How does a protein take hold of a surface where greasy side chains sit among charges and exposed backbone? Covering the hydrocarbon is favorable, but every polar group that loses its water needs a new partner. That is the problem posed by our target, the ribonuclease P protein component of a Clostridiales bacterium, and our binder is a nanobody. All structures and outcomes here are computed, with a model's rating of the interface standing in for any measurement of binding.

The target sequence: MQKQYRLTGSRSFDYLYKRGAVYKNHILVLYVAKSKFSLPKVGFSVGKKVGGSVQRNRTKRRLREAFRRELEHIAVGYNYVIVARSGSAERSYDEMREAMISLLKQAGKYALSSEE

The starting nanobody: QVQLVESGGGVVQPGRSLRLSCAASGSLSNFYVIGWYRQAPGKQRELVASIQVKVGMTNYADSVKGRFTISRDNSKNTMYLQMNSLKPEDTAVYYCYAIDRSAGFGDDPEDYAYWGQGTQVTVSS

Here is the predicted structure of the unmutated complex.
């Protein structure tokens, strides 16, 4: 994922955890908050409950790739934090991407192309 | 290299309307996001309105929501900002911008965009 889409710094994550709207399923948790900037920023949290360091790094890479691939469908003007739940490392890439899309839809932050 | 050219700025009384235009030298469909920023004297540039090109989703600053409307005409490679119920606090230089679908950037949208030259909007009694 390109650097300009990364949420960085503990203050930025903390703001989303405290003030963001929260959506969850059995794979992921999504936090969303409005931003003053056009481009979205996203952070990923993959804790030790997901697995060892290899599993956590793989899970984080898959979440980044899923977000990047869906980027043009994801609402700009918002910042996002995506938290992996303990069973997420067992999921395929497509399952992870679908779980992410499901939460973005629940949040009203995912749209299909406006043209047919 | 993409060029963006704004027009339609001017001096108007409070409560009046203006329509800004921004003509692009290339197809609008090549962009990820297009829209408008503004900068008032002594203030930071702020997002006014944007369109996500692929999905048509729009975003507005809270201060202009309900008064301003962003739109586009893909056949003319032109985007528009209809500004109704103008207030003195809307006084600023308005810049159109476009972000390339493949561009890599940092955190500041000013670093990632093609920018127009700006057009002055002055709302005064």
């Amino acid at each position: 994922m390109q650097k300009q889409y990364r949420l960085t710094g503990s203050r930025s994550f903390d703001y989303l955890y405290k003030r963001g709207a929260v959506y969850k399923n059995h794979i992921l948790v999504l936090y969303v908050a409005k931003s003053k900037f056009s481009l979205p920023k996203v952070g990923f949290s993959v804790g030790k409950k997901v697995g060892g360091s290899v599993q956590r790094n793989r899970t984080k890479r898959r979440l980044r790739e899923a977000f990047r691939r869906e980027l043009e469908h994801i609402a700009v003007g918002y910042n996002y934090v995506i938290v992996a739940r303990s069973g997420s490392a067992e999921r395929s890439y497509d399952e992870m991407r679908e779980a992410m899309i499901s939460l973005l839809k629940q949040a009203g932050k995912y749209a299909l192309s406006s043209e047919e | 290299q993409v060029q963006l050219v704004e027009s339609g700025g001017g001096v108007v009384q409070p409560g009046r309307s203006l329509r800004l235009s921004c003509a692009a030298s290339g197809s609008l469909s090549n962009f990820y996001v297009i829209g408008w920023y503004r900068q008032a004297p002594g203030k930071q540039r702020e997002l006014v309105a944007s369109i996500q090109v692929k999905v048509g989703m729009t975003n507005y600053a809270d201060s202009v929501k309900g008064r301003f409307t962003i739109s586009r005409d893909n056949s003319k490679n032109t985007m528009y900002l209809q500004m109704n119920s103008l207030k003195p606090e809307d006084t600023a230089v308005y810049y159109c911008y476009a972000i390339d679908r493949s561009a890599g950037f940092g955190d500041d949208p000013e670093d990632y965009a093609y920018w127009g030259q700006g057009t002055q909007v002055t709302v005064s009694s």

Residues are numbered sequentially along each chain, without antibody numbering. At the start, the binder's Y32 in CDR1 lies against the target's L39, L71, E72 and V76. CDR2 covers the target from E72 to V76 and near its C terminus, while the binder's D62 and R101 form salt bridges with the target's K34 and E72. We compare each mutant with the reference, the best design so far.

We begin with Y to I at position 32, S to R at position 50 and Y to P at position 97. This mutant ranks far lower, and the model cannot place it reliably. In the reference, Y97 hydrogen bonds to the target's S38, and S50 in CDR2 just grazes S38 and V76. Proline cannot supply that bond, arginine may crowd the site, and isoleucine has less reach than tyrosine, so any of them could be responsible.

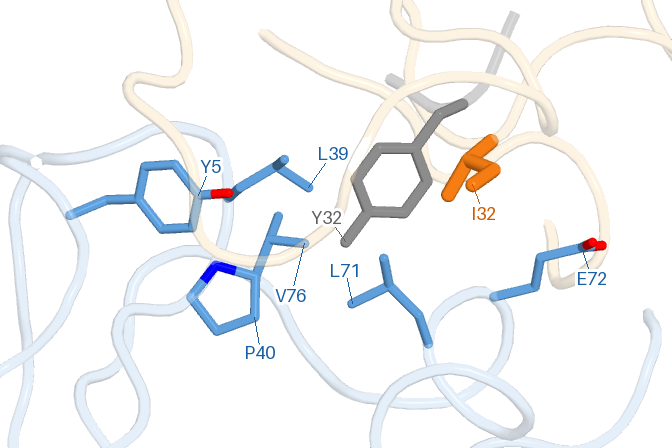
Y to I at position 32 near target L39, L71, E72 and V76, with the old side chain gray, the new one orange and target residues blue. Dashes in these pictures mark polar contacts in a single prediction; a bond that most other predictions lack is treated as absent in the text.

Next come Y to R at position 32 and S to E at position 102, which rank lower. Again there is no dependable pose. S102 in CDR3 has no lasting contact to lose, so suspicion falls on putting a charge where the ring covers the target's leucines and valine.

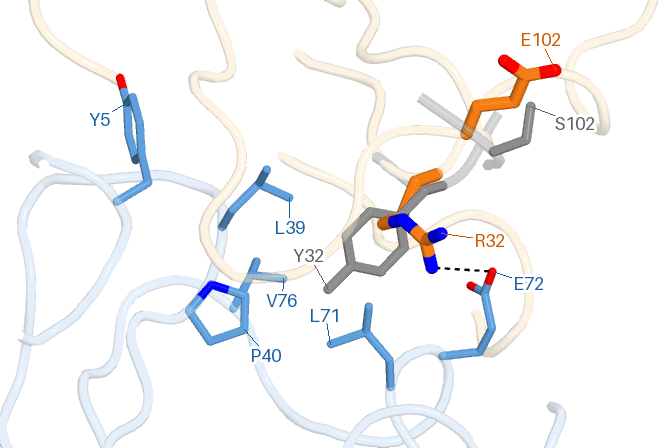
Y to R at position 32 and S to E at position 102, with target L39, L71, E72 and V76.

With D to N at position 108 and E to G at position 110, the mutant ranks higher and becomes the reference. Neither CDR3 position holds the target before or after, although the binder's K54 gains a salt bridge to the target's E72. Shedding negative charge or loosening the loop may help, but local contacts do not explain the gain.

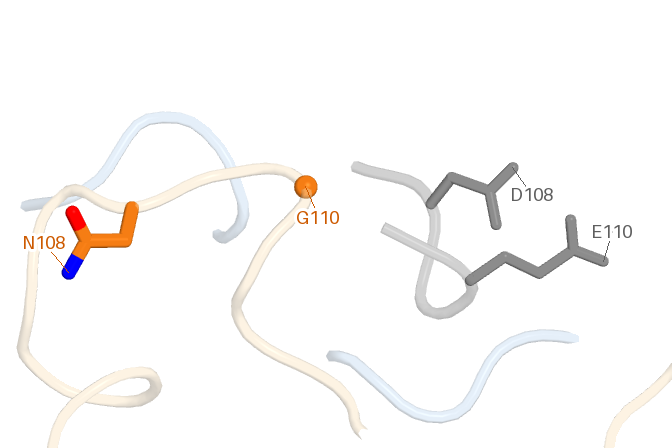
D to N at position 108 and E to G at position 110, old binder overlaid on the new pose, with no target residue near enough to draw.

Now take Y to T at position 32, G to L at position 56 and Y to F at position 97. The ranking falls far lower, with no trustworthy pose. Threonine is probably too short to span the target's Y5, L71, E72 and V76 as Y32 now does, and phenylalanine lacks the hydroxyl for bonding to S38. G56 makes no persistent contact, but CDR2 may need its flexibility.

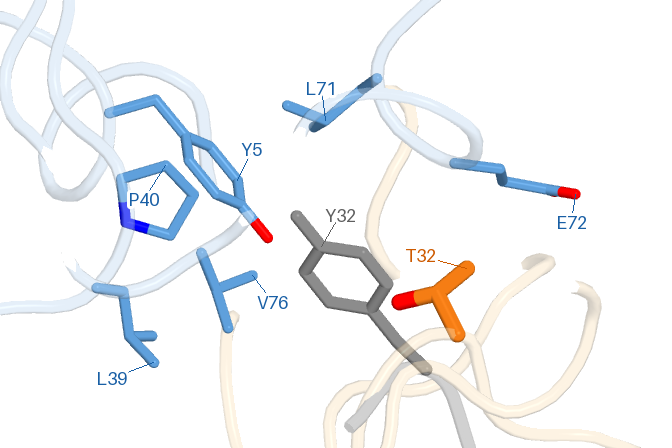
Y to T at position 32, with target Y5, L71, E72 and V76.

Combining N to D at position 59, R to K at position 101 and Y to G at position 112 ranks far lower. Position 59 in CDR2 trades a hydrogen bond to the target's V76 backbone for a salt bridge with K34. In CDR3, lysine loses arginine's bridge to E72, and glycine gives up the ring's contact with L39. The new ion pair apparently cannot cover these losses.

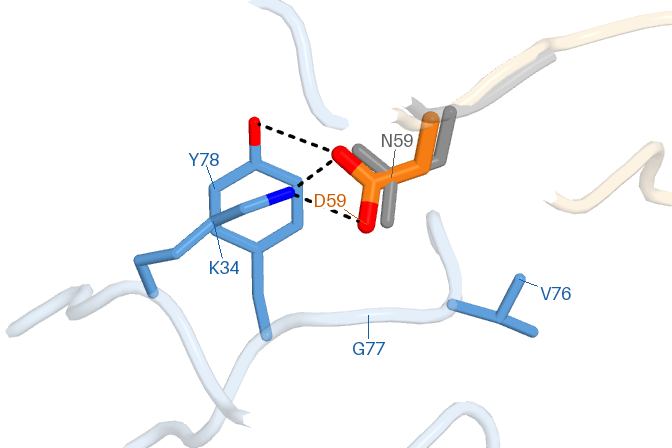
N to D at position 59, with target K34, V76, G77 and Y78.

What about Y to L at position 32 with G to L at position 104? This ranks far lower. L104 in CDR3 reaches the target's L71 and E72, which glycine does not, but L32 keeps only E72 from the tyrosine's broad footprint. The framework also loses hydrogen bonds to the target's K36 and S38 backbone, so we cannot judge either leucine alone.

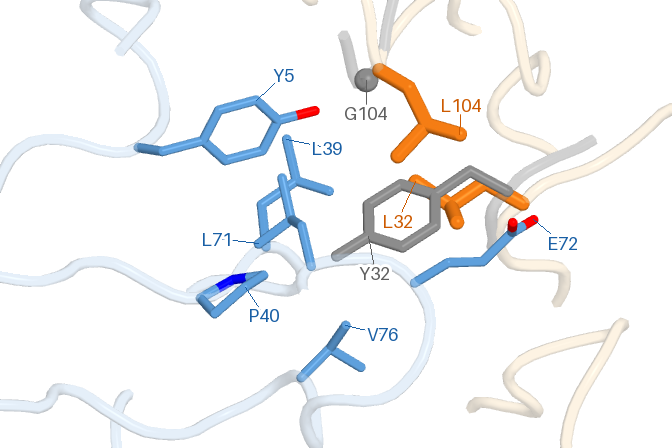
Y to L at position 32 and G to L at position 104, with target Y5, L71, E72 and V76.

The mutant with D to S at position 107 and P to D at position 109 ranks higher, and both replacements carry forward. Position 107 stays at the fringe. Where proline has no steady partner, however, D109 lies against the target's F37 and S38, hydrogen bonding to S38 and to the backbone of S38 and L39. The binder's F105 also settles against the target's F67 and R68. Satisfying the exposed loop's polar groups plausibly helps anchor CDR3.

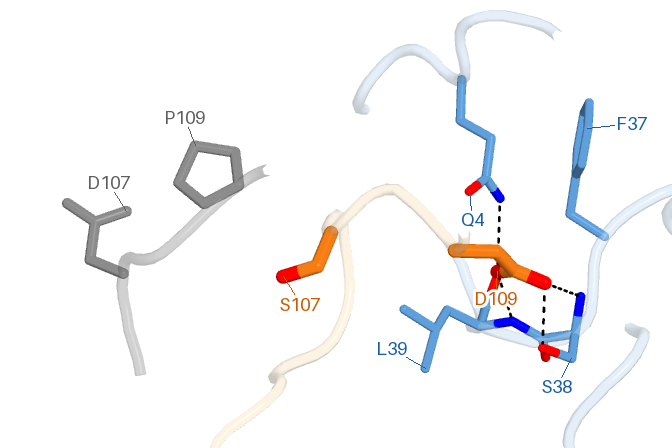
D to S at position 107 and P to D at position 109, old binder overlaid on the new pose, with target Q4, F37, S38 and L39.

Then we have Y to F at position 32, A to R at position 103 and F to V at position 105, which together rank lower. The pose shifts, and F32 keeps most of the tyrosine's partners but loses L39. R103, like the alanine, makes only glancing contact. The conspicuous loss is at 105, where the ring nestles among the target's V42, F44, R64, F67, R68 and L71, while the smaller valine holds nothing.

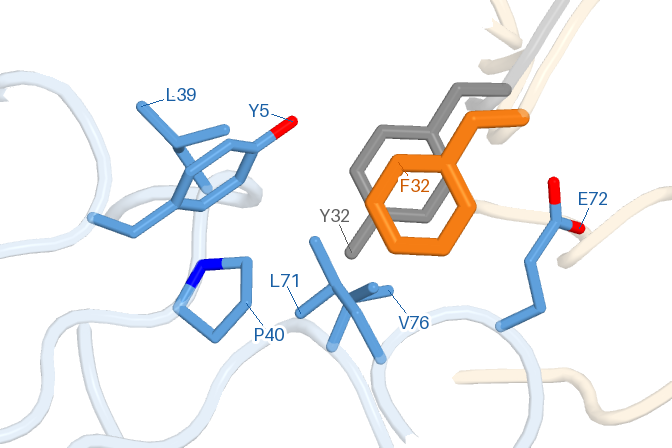
Y to F at position 32, with target L39, L71, E72 and V76.

Consider K to R at position 54, G to L at position 104 and G to F at position 106. This mutant ranks higher and takes over as the reference. In a shifted pose, R54 still rests on the target's E72 and adds backbone hydrogen bonding to S114. The backbone at 106 switches partners from P40 to Q2. L104 covers L71 and E72, while Y32 withdraws from them and keeps L39 and V76. Leucine at 104 fared badly alongside L32, so its value may depend on sharing this patch with the tyrosine.

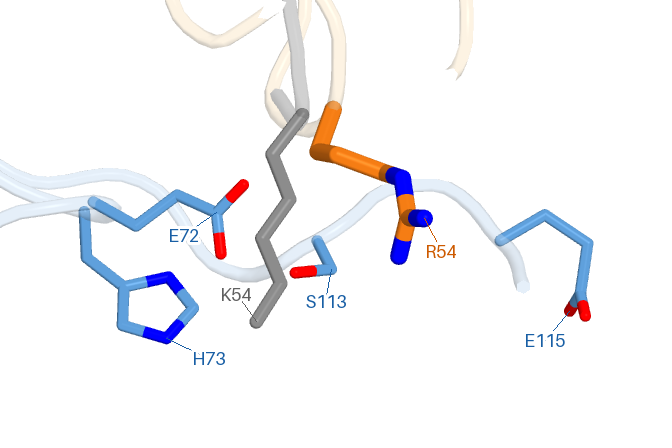
K to R at position 54, with target E72, H73, S113 and E115.

Pairing Y to I at position 32 with L to E at position 104 ranks far lower. The pose moves, and I32 takes up the target's L71 and E72 at the expense of L39 and V76. E104 only skims the surface, perhaps because a carboxylate is unwelcome beside L71 and the acidic E72. The binder's Q52 also loses its hydrogen bond to the target's I74 backbone.

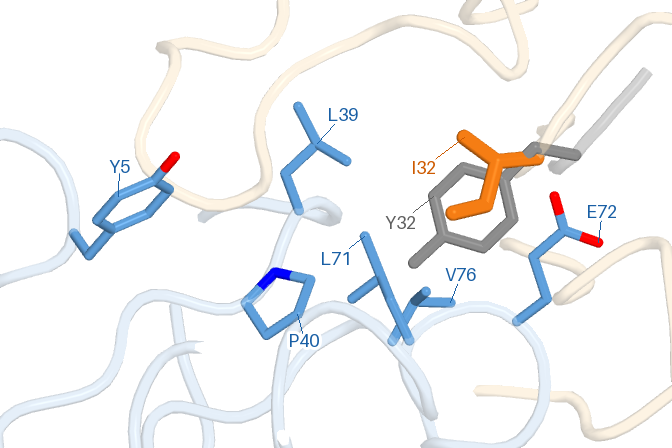
Y to I at position 32, with target L39, L71, E72 and V76.

A mutant carrying N to L at position 59 and L to Y at position 104 also ranks far lower. L59 turns a faint contact with the target's V76 into a firmer one. Y104 spreads over Q4, Y5, L39 and L71 but leaves E72. Meanwhile the binder's Q52, M57 and Y60 lose contacts with A75, I74 and K34, respectively, suggesting that these new contacts unsettle CDR2 and its neighboring framework.

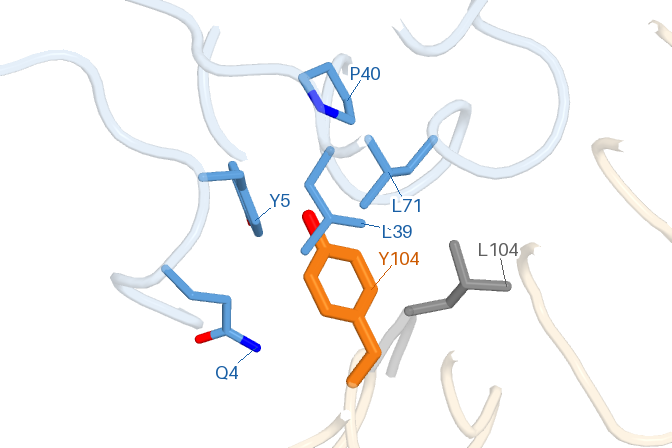
L to Y at position 104, old binder overlaid on the new pose, with target Q4, Y5, L39 and L71.

For M to Q at position 57 and F to T at position 106, the ranking is lower. T106 preserves the backbone hydrogen bond to the target's Q2. Q57 gains a bond to the V76 backbone but gives up methionine's contacts with I74 and A111, and the binder's Q52 loses its bonds to I74 and V76. A polar amide seems a poor substitute on this nonpolar stretch.

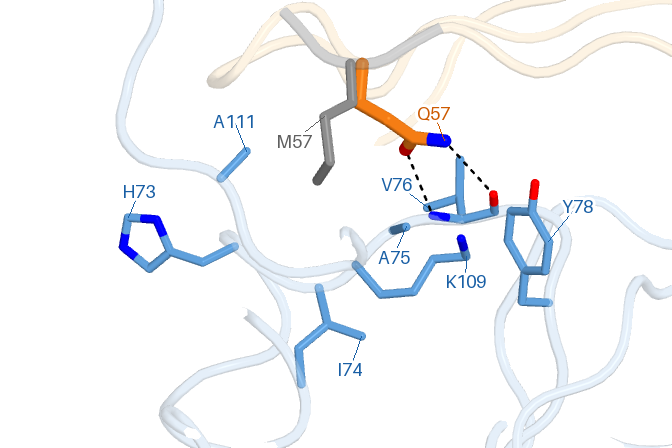
M to Q at position 57, with target I74, A75, V76 and A111.

With V to H at position 33 and M to D at position 57, we land far lower, and the model finds no convincing pose. In the reference, V33 in CDR1 touches the target's V76, and M57 covers I74, A75 and A111. Both replacements bring polar groups to hydrocarbon, which is probably costly.

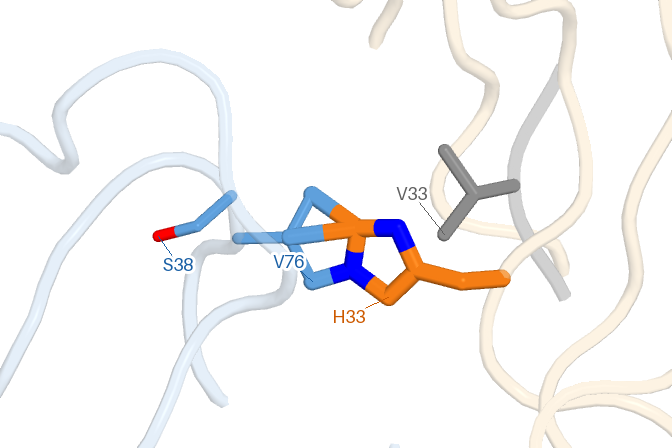
V to H at position 33, with target S38 and V76.

Y to R at position 32 plus R to A at position 54 ranks far lower. R32 makes a salt bridge with the target's E72 but abandons L39 and V76. A54 scarcely reaches E72 or S114, and the binder's L104 slips off L71. Once again, a new salt bridge fails to rescue a mutant that loses nonpolar contact.

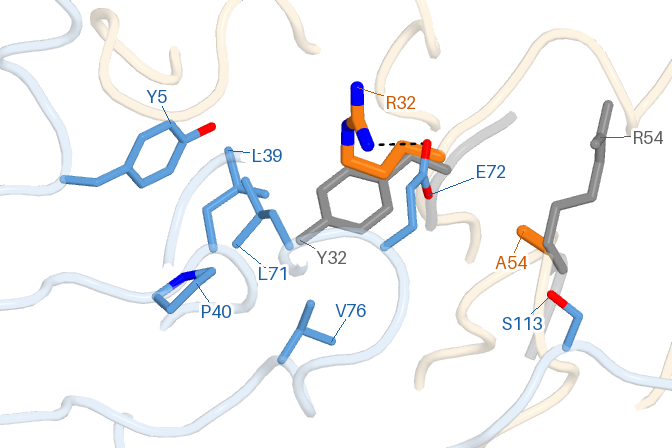
Y to R at position 32 and R to A at position 54, with target L39, E72, V76 and S113.

Now try L to G at position 104 with S to N at position 107. The result ranks far lower. Position 107 merely brushes the target's Q2 either way. G104 makes backbone hydrogen bonds to Q4 and Y5, but has no side chain to cover L71 and E72. That makes the missing leucine the likelier cause, at least in this version of CDR3.

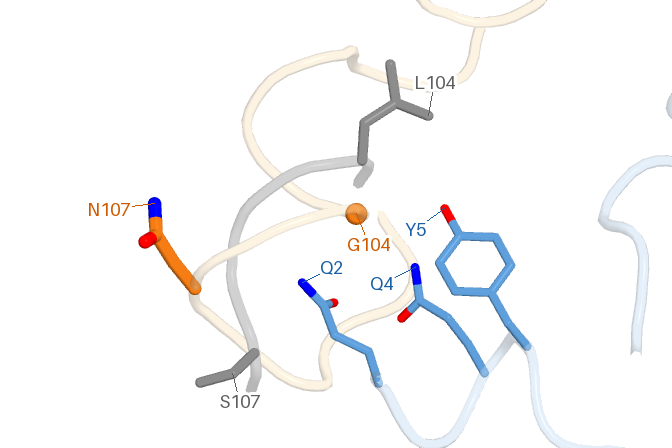
L to G at position 104 and S to N at position 107, with target Q2, Q4 and Y5.

The replacements A to Y at position 103 and Y to F at position 112 leave the ranking essentially unchanged, so the reference stays. Y103 exchanges a backbone hydrogen bond to the target's Y5 for contact with Q4, Y5 and L39, which may be an even trade. Position 112 lightly touches Q4 with or without its hydroxyl.

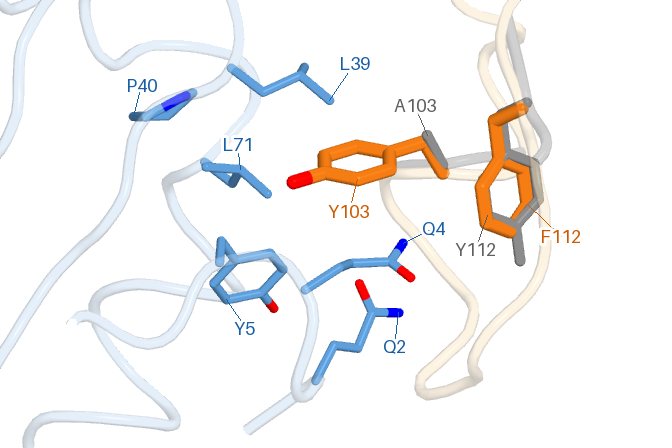
A to Y at position 103 and Y to F at position 112, with target Q4, Y5 and L39.

Y to M at position 32 with F to S at position 106 ranks lower. S106 retains the backbone bond to the target's Q2, while M32 keeps L39 but loses V76. A flexible chain may fill this space less well than a ring, though losing the phenylalanine could also matter.

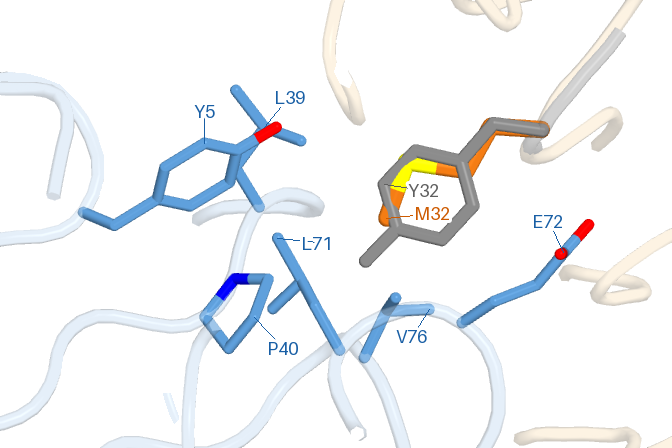
Y to M at position 32, with target L39 and V76.

Our best design, then, carries R54, L104, F106, S107, N108, D109 and G110. It ranks far higher than the start, and the model is confident of its interface.

Its sequence: QVQLVESGGGVVQPGRSLRLSCAASGSLSNFYVIGWYRQAPGKQRELVASIQVRVGMTNYADSVKGRFTISRDNSKNTMYLQMNSLKPEDTAVYYCYAIDRSALFFSNDGDYAYWGQGTQVTVSS

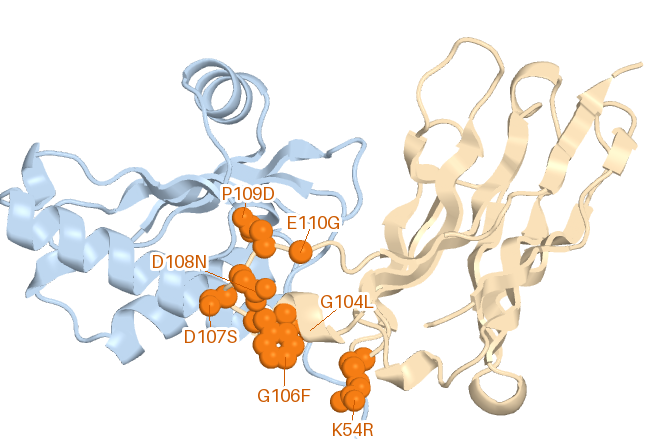
The final complex, with the target pale blue, the binder pale orange and side chains that differ from the start as orange spheres.

So what does this target want? Replacements always come in groups here, so individual preferences are inferences. The predictions favor covering the target's L39, L71 and V76 with the binder's Y32 and a medium-sized aliphatic L104, supported by V33 and I99. Every mutant that replaces Y32 ranks lower. They also favor nonpolar V55 and M57 against the target's H73 to A75 and A111.

Around that core, the predictions favor well-placed polar groups: the binder's Q52 on the target's backbone at E72, I74 and V76, Y37 and Y97 at S38, D62 at K34, and arginines at 54 and 101 beside E72. In CDR3 they favor neutral residues at 108 and 110 and an aspartate at 109, which ends up bonding to the target's K3 backbone, while 103 and 112 tolerate some aromatic replacements. What they discourage is shrinking the ring at 32, putting charged or polar side chains at 33, 57 or 104, and giving up nonpolar contact to gain a salt bridge.